# Reading an antibody interface on a four helix bundle protein, one substitution at a time

The target is a four helix bundle protein from Sphingobacteriaceae.

Target sequence: MRDFKKLEVWKKSHELNLFVYSNLLPKFPLSEHQDLLSQTKKAAFAISSNIVKGCGKFREVDFALYLEAALGAVYELEFCCLLSSDLAYFNSDEQLKTTQLLDEVKAMLIGIIRKINNKRSAGDKRFSLTGL

Starting antibody, with each chain numbered sequentially from its first residue: VH: DVQLQESGPSLVKPSQTLSLTCSVTGDSITNQDWSWIRKFPGNRLEYMGYVNRGGVTRYNPSLKSRISITRDTSKNQYYLDLNSVTTEDTATYYCANMDGDYWGQGTLVTVSA VL: DIVLTQSPATLSVTPGNSVSLSCRASQSVSNLLHWYQQKSHESPRLLIKYASQLLSGIPSRFSGSGSGTDFTLSINSVETEDFGMYFCQQTLVFPWTFGGGTKLEIK

In silico complex, binder last:
Amino acid sequence: MRDFKKLEVWKKSHELNLFVYSNLLPKFPLSEHQDLLSQTKKAAFAISSNIVKGCGKFREVDFALYLEAALGAVYELEFCCLLSSDLAYFNSDEQLKTTQLLDEVKAMLIGIIRKINNKRSAGDKRFSLTGL
Amino acid sequence: DVQLQESGPSLVKPSQTLSLTCSVTGDSITNQDWSWIRKFPGNRLEYMGYVNRGGVTRYNPSLKSRISITRDTSKNQYYLDLNSVTTEDTATYYCANMDGDYWGQGTLVTVSA
Amino acid sequence: DIVLTQSPATLSVTPGNSVSLSCRASQSVSNLLHWYQQKSHESPRLLIKYASQLLSGIPSRFSGSGSGTDFTLSINSVETEDFGMYFCQQTLVFPWTFGGGTKLEIK
Repeated sequence: MRDFKKLEVWKKSHELNLFVYSNLLPKFPLSEHQDLLSQTKKAAFAISSNIVKGCGKFREVDFALYLEAALGAVYELEFCCLLSSDLAYFNSDEQLKTTQLLDEVKAMLIGIIRKINNKRSAGDKRFSLTGL
Repeated sequence: DVQLQESGPSLVKPSQTLSLTCSVTGDSITNQDWSWIRKFPGNRLEYMGYVNRGGVTRYNPSLKSRISITRDTSKNQYYLDLNSVTTEDTATYYCANMDGDYWGQGTLVTVSA
Repeated sequence: DIVLTQSPATLSVTPGNSVSLSCRASQSVSNLLHWYQQKSHESPRLLIKYASQLLSGIPSRFSGSGSGTDFTLSINSVETEDFGMYFCQQTLVFPWTFGGGTKLEIK
């Protein structure tokens, strides 16, 4: 188990959520409050919440599964933000900043997932090769 | 080239409404997001609020329900109304675009009996 | 509200020397930290956005650095036109807030 507040990926996901909640969600017109605003909010929240849930897991493979769920939510948020920008709800600076924060979180998640998968593969080879 | 100019009274009595106009030239106000910022005596800046290009407003909670920002797209103007002013609202008021690269000249508003 | 603390409050410098102005946030603002200059009787002028991105038309002697809570505006070889007030602003968490300013003055 991990303290999520010490994880750099969680810290960056928290910054992303603060930006989304404080700068992006208020920009949606009322007509989107039950639609694109709601989807954007859910995707942003899911990034951080899945990292946190993963921190409650004892096994590294279970942690990685939650990080993959967080990565899926990163892609969903990216889509919501692209659509919102194309509909002119966000300006170009907001789109660029969102992309930067999303890419940072994405890269950190991929890096951690790859590290866990490489360690699991090495461990599996070692354990499964007793006698090979 | 985008230019902004504040206009309105320089003296307002306590309990009255402070009303300012920002006139925008060089671009349509529907193409950008627009802000009001004030500078108190002693060089403290306060972000008051904005209206975005879609007409959505957001206000600093410190101003509660006293503030209103509106616009008139046919006049290419946007407005600040600040209700129930006190001497603590004495400041230089600026209009600016939200990104902060265009500012008006500022107008000093004094709240005094 | 996020508090931005600028230091020093006043910085006296001889033209030609270099200076650094500090802005510290009460919590992380990522790189959503911007620098303004305001000369006497003028409006604020945006110098740097997103901690380090120099605006077009701003002299290259200005630069910005930092991320999170600690930010620096640097002026290499201060010129007489650089004297005035400098403010930082964060735009990560609304309400967006300004620092108290640093006055750059001739020594």

Every structure and every effect on binding described here was computed, not measured.

## 1. Heavy-chain Tyr50 to valine

The first mutant carried valine in place of Tyr50 in the second heavy-chain loop, CDR-H2. In the starting antibody, the first incumbent, this tyrosine packed against the target's Lys27, a helix residue.

The substitution was predicted to be strongly deleterious, and the starting antibody remained the incumbent. The model no longer placed the antibody reliably on the target, so no new contacts can be read. A likely reason is the loss of the broad aromatic ring that had covered Lys27; valine is much smaller.

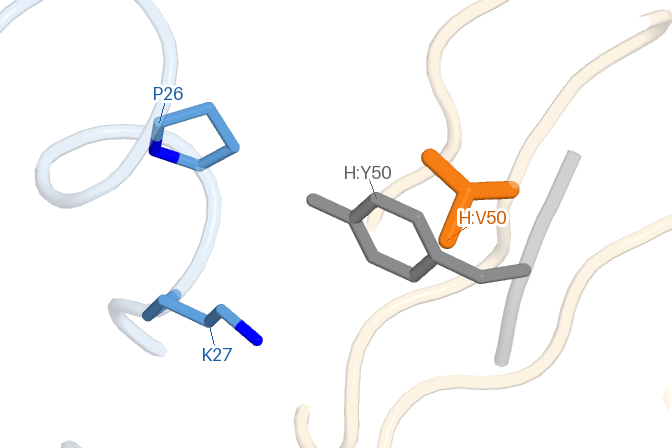
Heavy-chain valine in place of Tyr50, with the target's Pro26 and Lys27; the old side chain is gray, the new one orange and the target's residues blue. These views use one predicted model apiece and draw its polar contacts as dashes; the text follows the consensus of the predictions, so the two can differ.

## 2. Heavy-chain Met98 to tryptophan

Met98 lies in CDR-H3 and also packed on the target's Lys27. This mutant had tryptophan in its place, exchanging a flexible hydrophobic side chain for a large aromatic one.

The change was predicted to be neutral, so the incumbent stayed as it was. Trp98 still packed on Lys27, and heavy-chain Asp33 gained a salt bridge with that same lysine. Perhaps either hydrophobic side chain covers Lys27 adequately; the contacts do not show why the extra salt bridge brought no predicted gain.

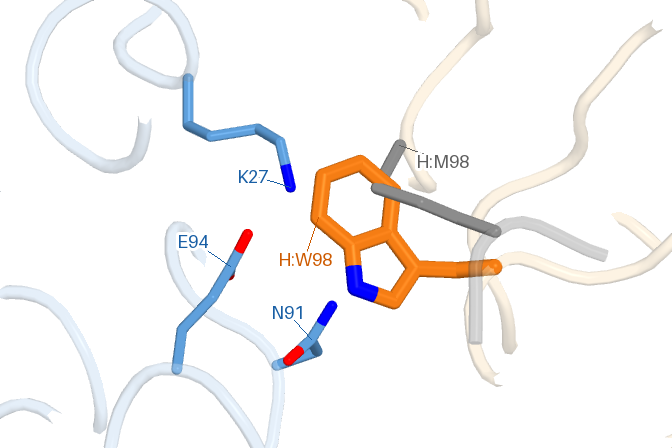
Heavy-chain tryptophan in place of Met98, with the target's Lys27, Asn91 and Glu94.

## 3. Light-chain Ser30 to aspartate, with Leu92 to phenylalanine

Two light-chain substitutions came together here: aspartate in place of Ser30 in CDR-L1, and phenylalanine in place of Leu92 in CDR-L3. Ser30 hydrogen-bonded to the target's Glu15 and packed on it. Leu92 packed on the target's Leu18 and Phe19, while its backbone hydrogen-bonded to Asn23.

The pair was predicted to be strongly deleterious and was not carried forward. No dependable placement on the target emerged, so the new contacts are unknown. Aspartate would put a negative charge beside the negatively charged Glu15, a plausible source of trouble, but this mutant cannot divide the blame between its two changes.

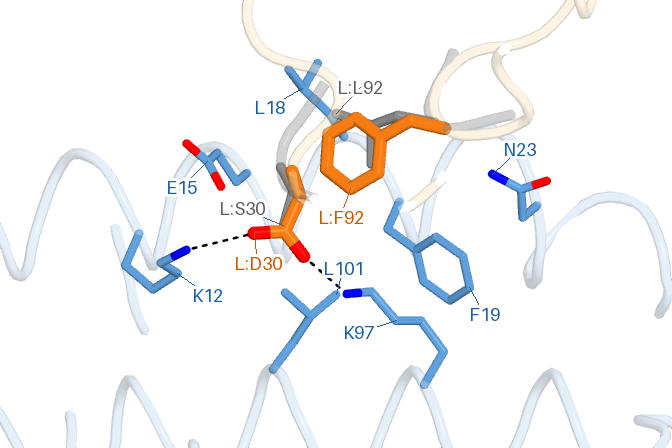
Light-chain aspartate in place of Ser30 and phenylalanine in place of Leu92, with the target's Glu15, Leu18, Phe19 and Asn23 among the residues drawn.

## 4. Light-chain Gln27 to serine

Gln27, in CDR-L1, sat at the rim of the interface, making only marginal contact with the target's Leu18. The mutant had the shorter serine there.

Predicted effect: neutral. The incumbent was kept. Ser27 made no lasting contact with the target, and since the glutamine had contributed so little, there was probably little to lose.

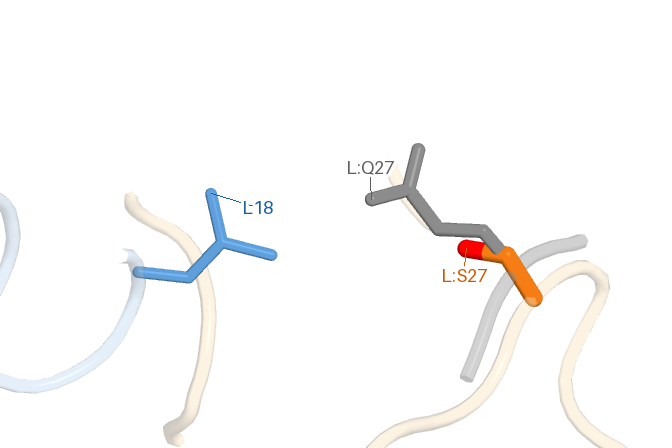
Light-chain serine in place of Gln27, with the target's Leu18.

## 5. Heavy-chain Val56 to isoleucine, with light-chain Lys49 to serine

This mutant combined isoleucine in place of heavy-chain Val56, in CDR-H2, with serine in place of light-chain Lys49, a framework residue. Val56 packed on the target's Pro29, in a loop; Lys49 came only marginally near the target's Asp93.

Together the substitutions were predicted to be neutral, leaving the incumbent unchanged. Yet the antibody settled in a shifted position. Ile56 now packed on the target's His33, while Ser49 stayed at the edge of Asp93. Heavy-chain Asp33 lost its hydrogen bond to Asn91, and heavy-chain Tyr50 moved from Lys27 to Pro26. The side chain of heavy-chain Asn52 hydrogen-bonded to the backbone of Pro26, and heavy-chain Arg53 came near Lys27, positive facing positive. Gains and losses may have offset each other; neither substitution can be judged alone.

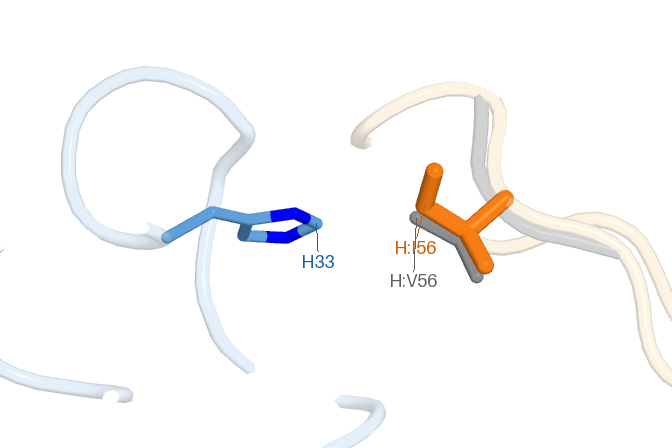
Heavy-chain isoleucine in place of Val56, with the target's His33 and the old antibody laid onto the new pose.

## 6. Light-chain Trp96 to serine

Trp96, in CDR-L3, both packed on the target's Asn23 and hydrogen-bonded to it. The mutant replaced this large aromatic residue with serine.

The prediction was strongly deleterious, and the incumbent was retained. The antibody could not be placed with confidence, so any contacts of Ser96 remain unknown. Serine is polar and can still hydrogen-bond, which suggests that the lost bulk of the tryptophan mattered.

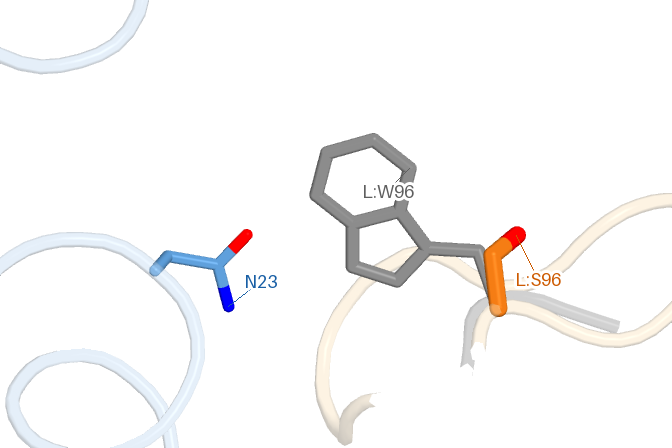
Light-chain serine in place of Trp96, with the target's Asn23.

## 7. Light-chain Ser28 to glycine

In CDR-L1, Ser28 hydrogen-bonded to the target's Glu15. Glycine in its place removed the side chain altogether.

This was predicted to be neutral, and the incumbent stood. Gly28 made no stable contact with the target. Ser30 of the light chain also hydrogen-bonded to Glu15 in the incumbent, so the bond from Ser28 may have been largely redundant.

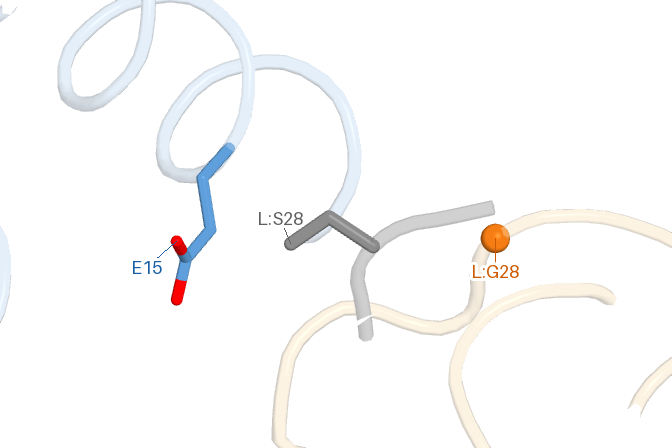
Light-chain glycine in place of Ser28, with the target's Glu15.

## 8. Light-chain Ser30 to lysine

Light-chain Ser30 was changed again, this time alone and to lysine. The serine still hydrogen-bonded to the target's Glu15 and packed on it.

The mutant was predicted to be strongly deleterious; the incumbent kept its serine. Again the model offered no reliable placement. Opposite charge alone might have suggested a good match with Glu15, so charge pairing with that residue does not explain the result. Lysine is far longer than serine, and its bulk may not have been accommodated.

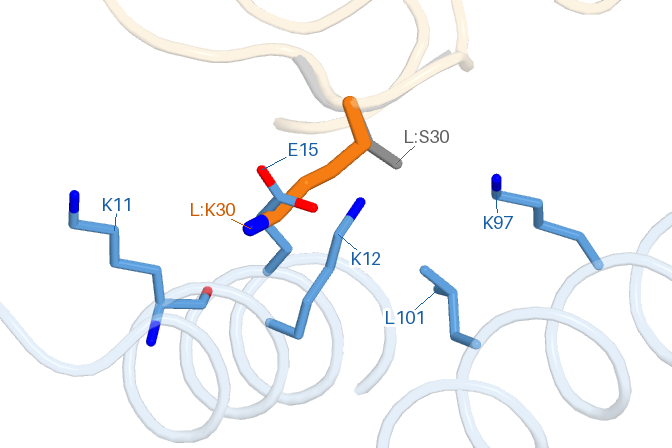
Light-chain lysine in place of Ser30, laid onto the earlier design's pose, with the target's Glu15 and Lys97 among the residues drawn.

## 9. Heavy-chain Gly54 to valine, with light-chain Tyr50 to valine

Two valines entered together: one in place of heavy-chain Gly54, in CDR-H2, and one in place of light-chain Tyr50, in CDR-L2. Gly54 had no stable contact with the target, whereas light-chain Tyr50 packed on the target's Lys97.

The pair was predicted to be beneficial, and this mutant became the incumbent, carrying both valines forward. Heavy-chain Val54 packed on the target's Tyr89, while light-chain Val50 touched nothing steadily. Heavy-chain Arg53 also packed on Ala88, and light-chain Ser30 gained a hydrogen bond to Lys97. The new hydrophobic contact at Tyr89 may have helped, but the two substitutions were never separated.

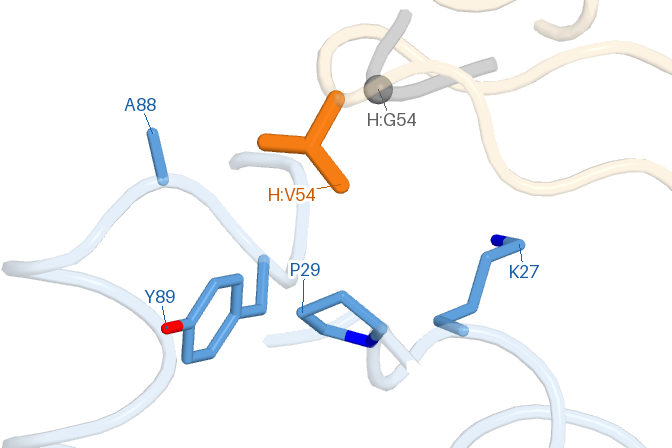
Heavy-chain valine in place of Gly54, with the target's Lys27, Pro29, Ala88 and Tyr89.

## 10. Light-chain Val93 to phenylalanine

Val93 sits in CDR-L3. In the new incumbent it only grazed the target's Ser22. The mutant had phenylalanine there, a larger and aromatic side chain.

This single substitution was predicted to be strongly beneficial, and Phe93 joined the incumbent. It packed on the target's Leu18. Two hydrogen bonds disappeared: one from the backbone of light-chain Phe94 to Ser22, the other from light-chain Trp96 to Asn23. The added hydrophobic contact with Leu18 plausibly outweighed them.

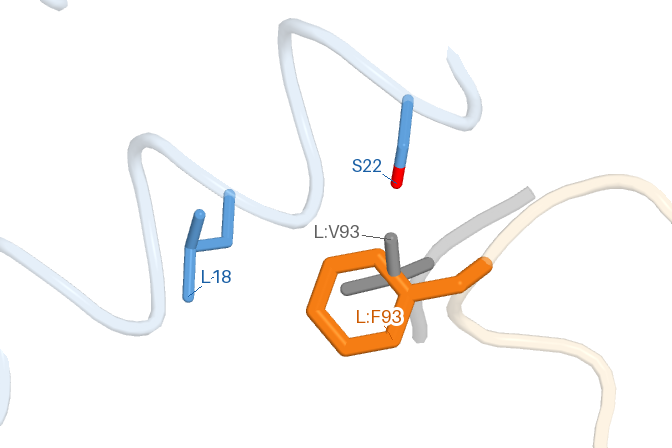
Light-chain phenylalanine in place of Val93, with the target's Leu18 and Ser22.

## 11. Light-chain Leu92 to phenylalanine

Phenylalanine was placed at light-chain position 92 once more, now without aspartate at position 30 and in the changed incumbent. Leu92 packed on the target's Phe19, and its backbone hydrogen-bonded to Ser22 and Asn23.

The mutant was predicted to be beneficial and became the incumbent. Phe92 kept those contacts and also packed on Glu15 and Leu18. Heavy-chain Val54 now packed on Ala88 too, and the hydrogen bonds from light-chain Phe94 and Trp96 returned. The larger aromatic side chain probably covered more of the helix surface. Phe92 was therefore not harmful in itself, though the earlier pair had been tested in a different background.

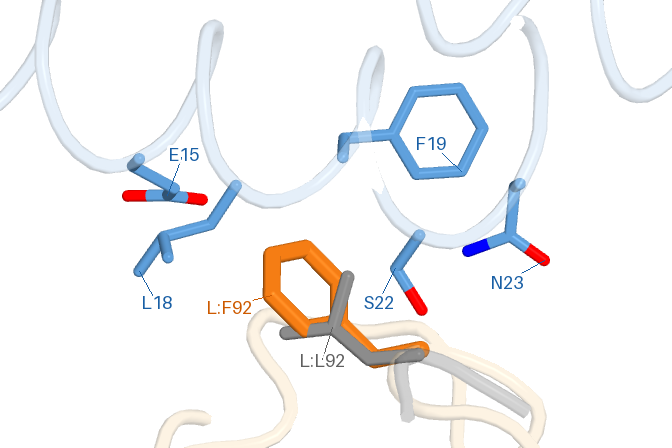
Light-chain phenylalanine in place of Leu92, with the target's Glu15, Leu18, Phe19, Ser22 and Asn23.

## 12. Heavy-chain Asp33 to threonine, with light-chain Phe94 to leucine

This mutant had threonine in place of heavy-chain Asp33, in CDR-H1, and leucine in place of light-chain Phe94, in CDR-L3. Asp33 formed a salt bridge with the target's Lys27 and a hydrogen bond to Asn91, despite lying near the like-charged Glu94. Phe94 hydrogen-bonded to Ser22 through its backbone.

The combination was predicted to be strongly deleterious, and the incumbent was unchanged. No trustworthy placement was found. Threonine cannot supply the negative charge that paired with Lys27, which may be part of the reason, but leucine's share is unresolved.

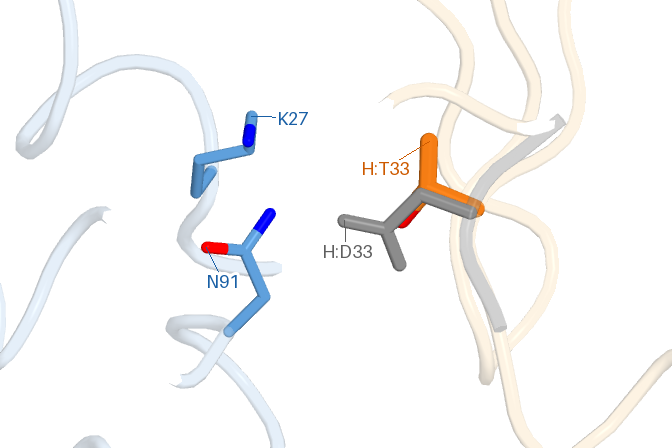
Heavy-chain threonine in place of Asp33, laid onto the earlier design's pose, with the target's Lys27 and Asn91.

## 13. Heavy-chain Asp33 to tyrosine

Here heavy-chain Asp33 alone was replaced, by tyrosine. At stake were the same salt bridge with the target's Lys27 and hydrogen bond to Asn91.

The mutant was predicted to be strongly deleterious, so Asp33 stayed in the incumbent. Once more, the antibody had no dependable placement. Tyrosine is polar but normally uncharged, so losing the attraction to Lys27 is a reasonable explanation; its greater bulk could also have interfered.

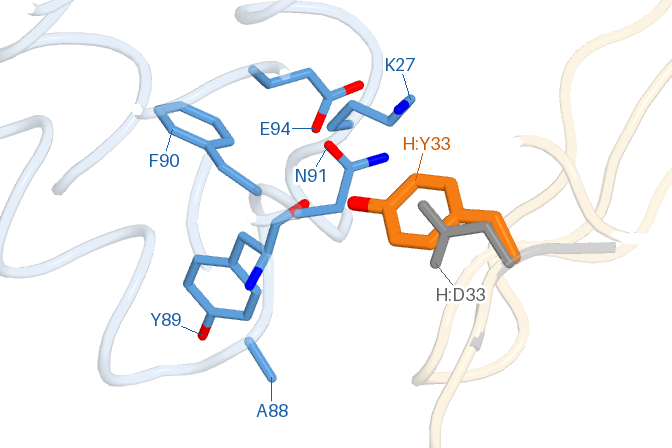
Heavy-chain tyrosine in place of Asp33, laid onto the earlier design's pose, with the target's Lys27, Asn91 and Glu94 among the residues drawn.

## 14. Heavy-chain Arg53 to histidine

Arg53, in CDR-H2, packed on the target's Ala88 and Asn91, both in a loop. The mutant had histidine instead.

This was predicted to be deleterious, though the antibody could still be placed, and the incumbent held. The side chain of His53 hydrogen-bonded to the backbone of Ala88 and packed on that residue, but the packing on Asn91 was gone. Nearby, Val54 lost Ala88 and Val56 lost Lys27; light-chain Trp96 lost its hydrogen bond to Asn23. Histidine's shorter reach may explain the lost contact with Asn91.

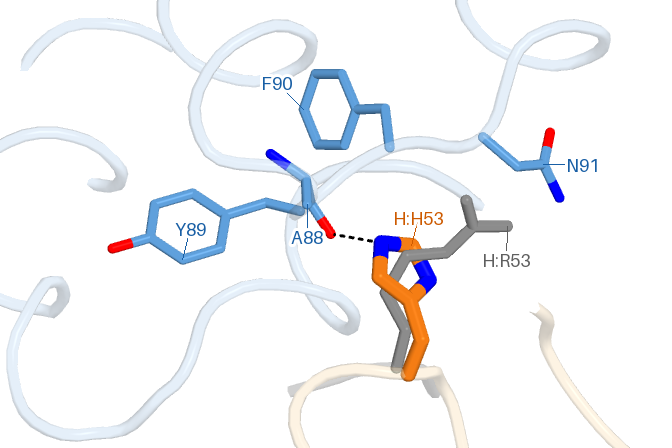
Heavy-chain histidine in place of Arg53, with the target's Ala88, Tyr89, Phe90 and Asn91.

## The best design and what this target wants

The best design overall was the incumbent carrying heavy-chain Val54 and light-chain Val50, Phe92 and Phe93. Compared with the starting antibody, it was predicted to be strongly beneficial.

Best design: VH: DVQLQESGPSLVKPSQTLSLTCSVTGDSITNQDWSWIRKFPGNRLEYMGYVNRVGVTRYNPSLKSRISITRDTSKNQYYLDLNSVTTEDTATYYCANMDGDYWGQGTLVTVSA VL: DIVLTQSPATLSVTPGNSVSLSCRASQSVSNLLHWYQQKSHESPRLLIKVASQLLSGIPSRFSGSGSGTDFTLSINSVETEDFGMYFCQQTFFFPWTFGGGTKLEIK

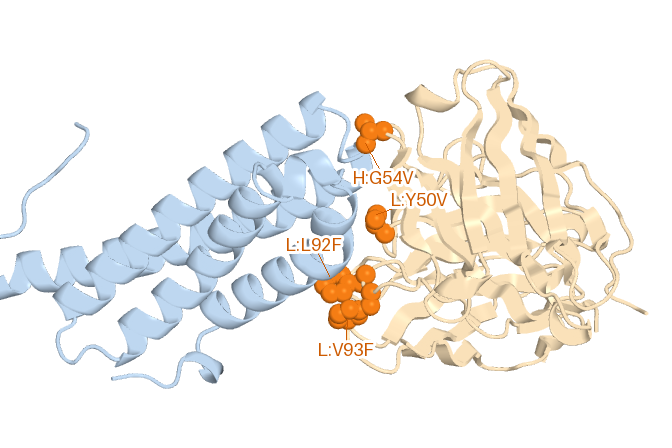
The whole final complex, with the target pale blue, the antibody pale orange and the side chains that differ from the start shown as orange spheres.

The predictions favor a binder that surrounds the target's Lys27 with a negative charge and hydrophobic or aromatic cover. Heavy-chain Asp33 is best kept: tyrosine alone was strongly deleterious there, and threonine failed as part of a pair. Heavy-chain Tyr50 should not shrink to valine, whereas position 98 tolerated either methionine or tryptophan.

Against the target's Leu18 and Phe19, the predictions favor aromatic side chains at light-chain positions 92 and 93. Light-chain Trp96 should stay large, beside Asn23. Light-chain Ser30 is best left small and uncharged near Glu15: lysine alone was strongly deleterious, and aspartate was so only in combination.

At the loop containing Ala88, Tyr89 and Asn91, heavy-chain Arg53 is preferred over histidine. Valine at heavy-chain position 54 is promising, though its benefit was never separated from that of light-chain Val50. Light-chain positions 27 and 28 appear tolerant of small residues, so they offer little to gain from the trimming tried here. The main things to avoid are removing large side chains from the center of the interface, losing the negative charge that faces Lys27, and placing a charged side chain at light-chain position 30.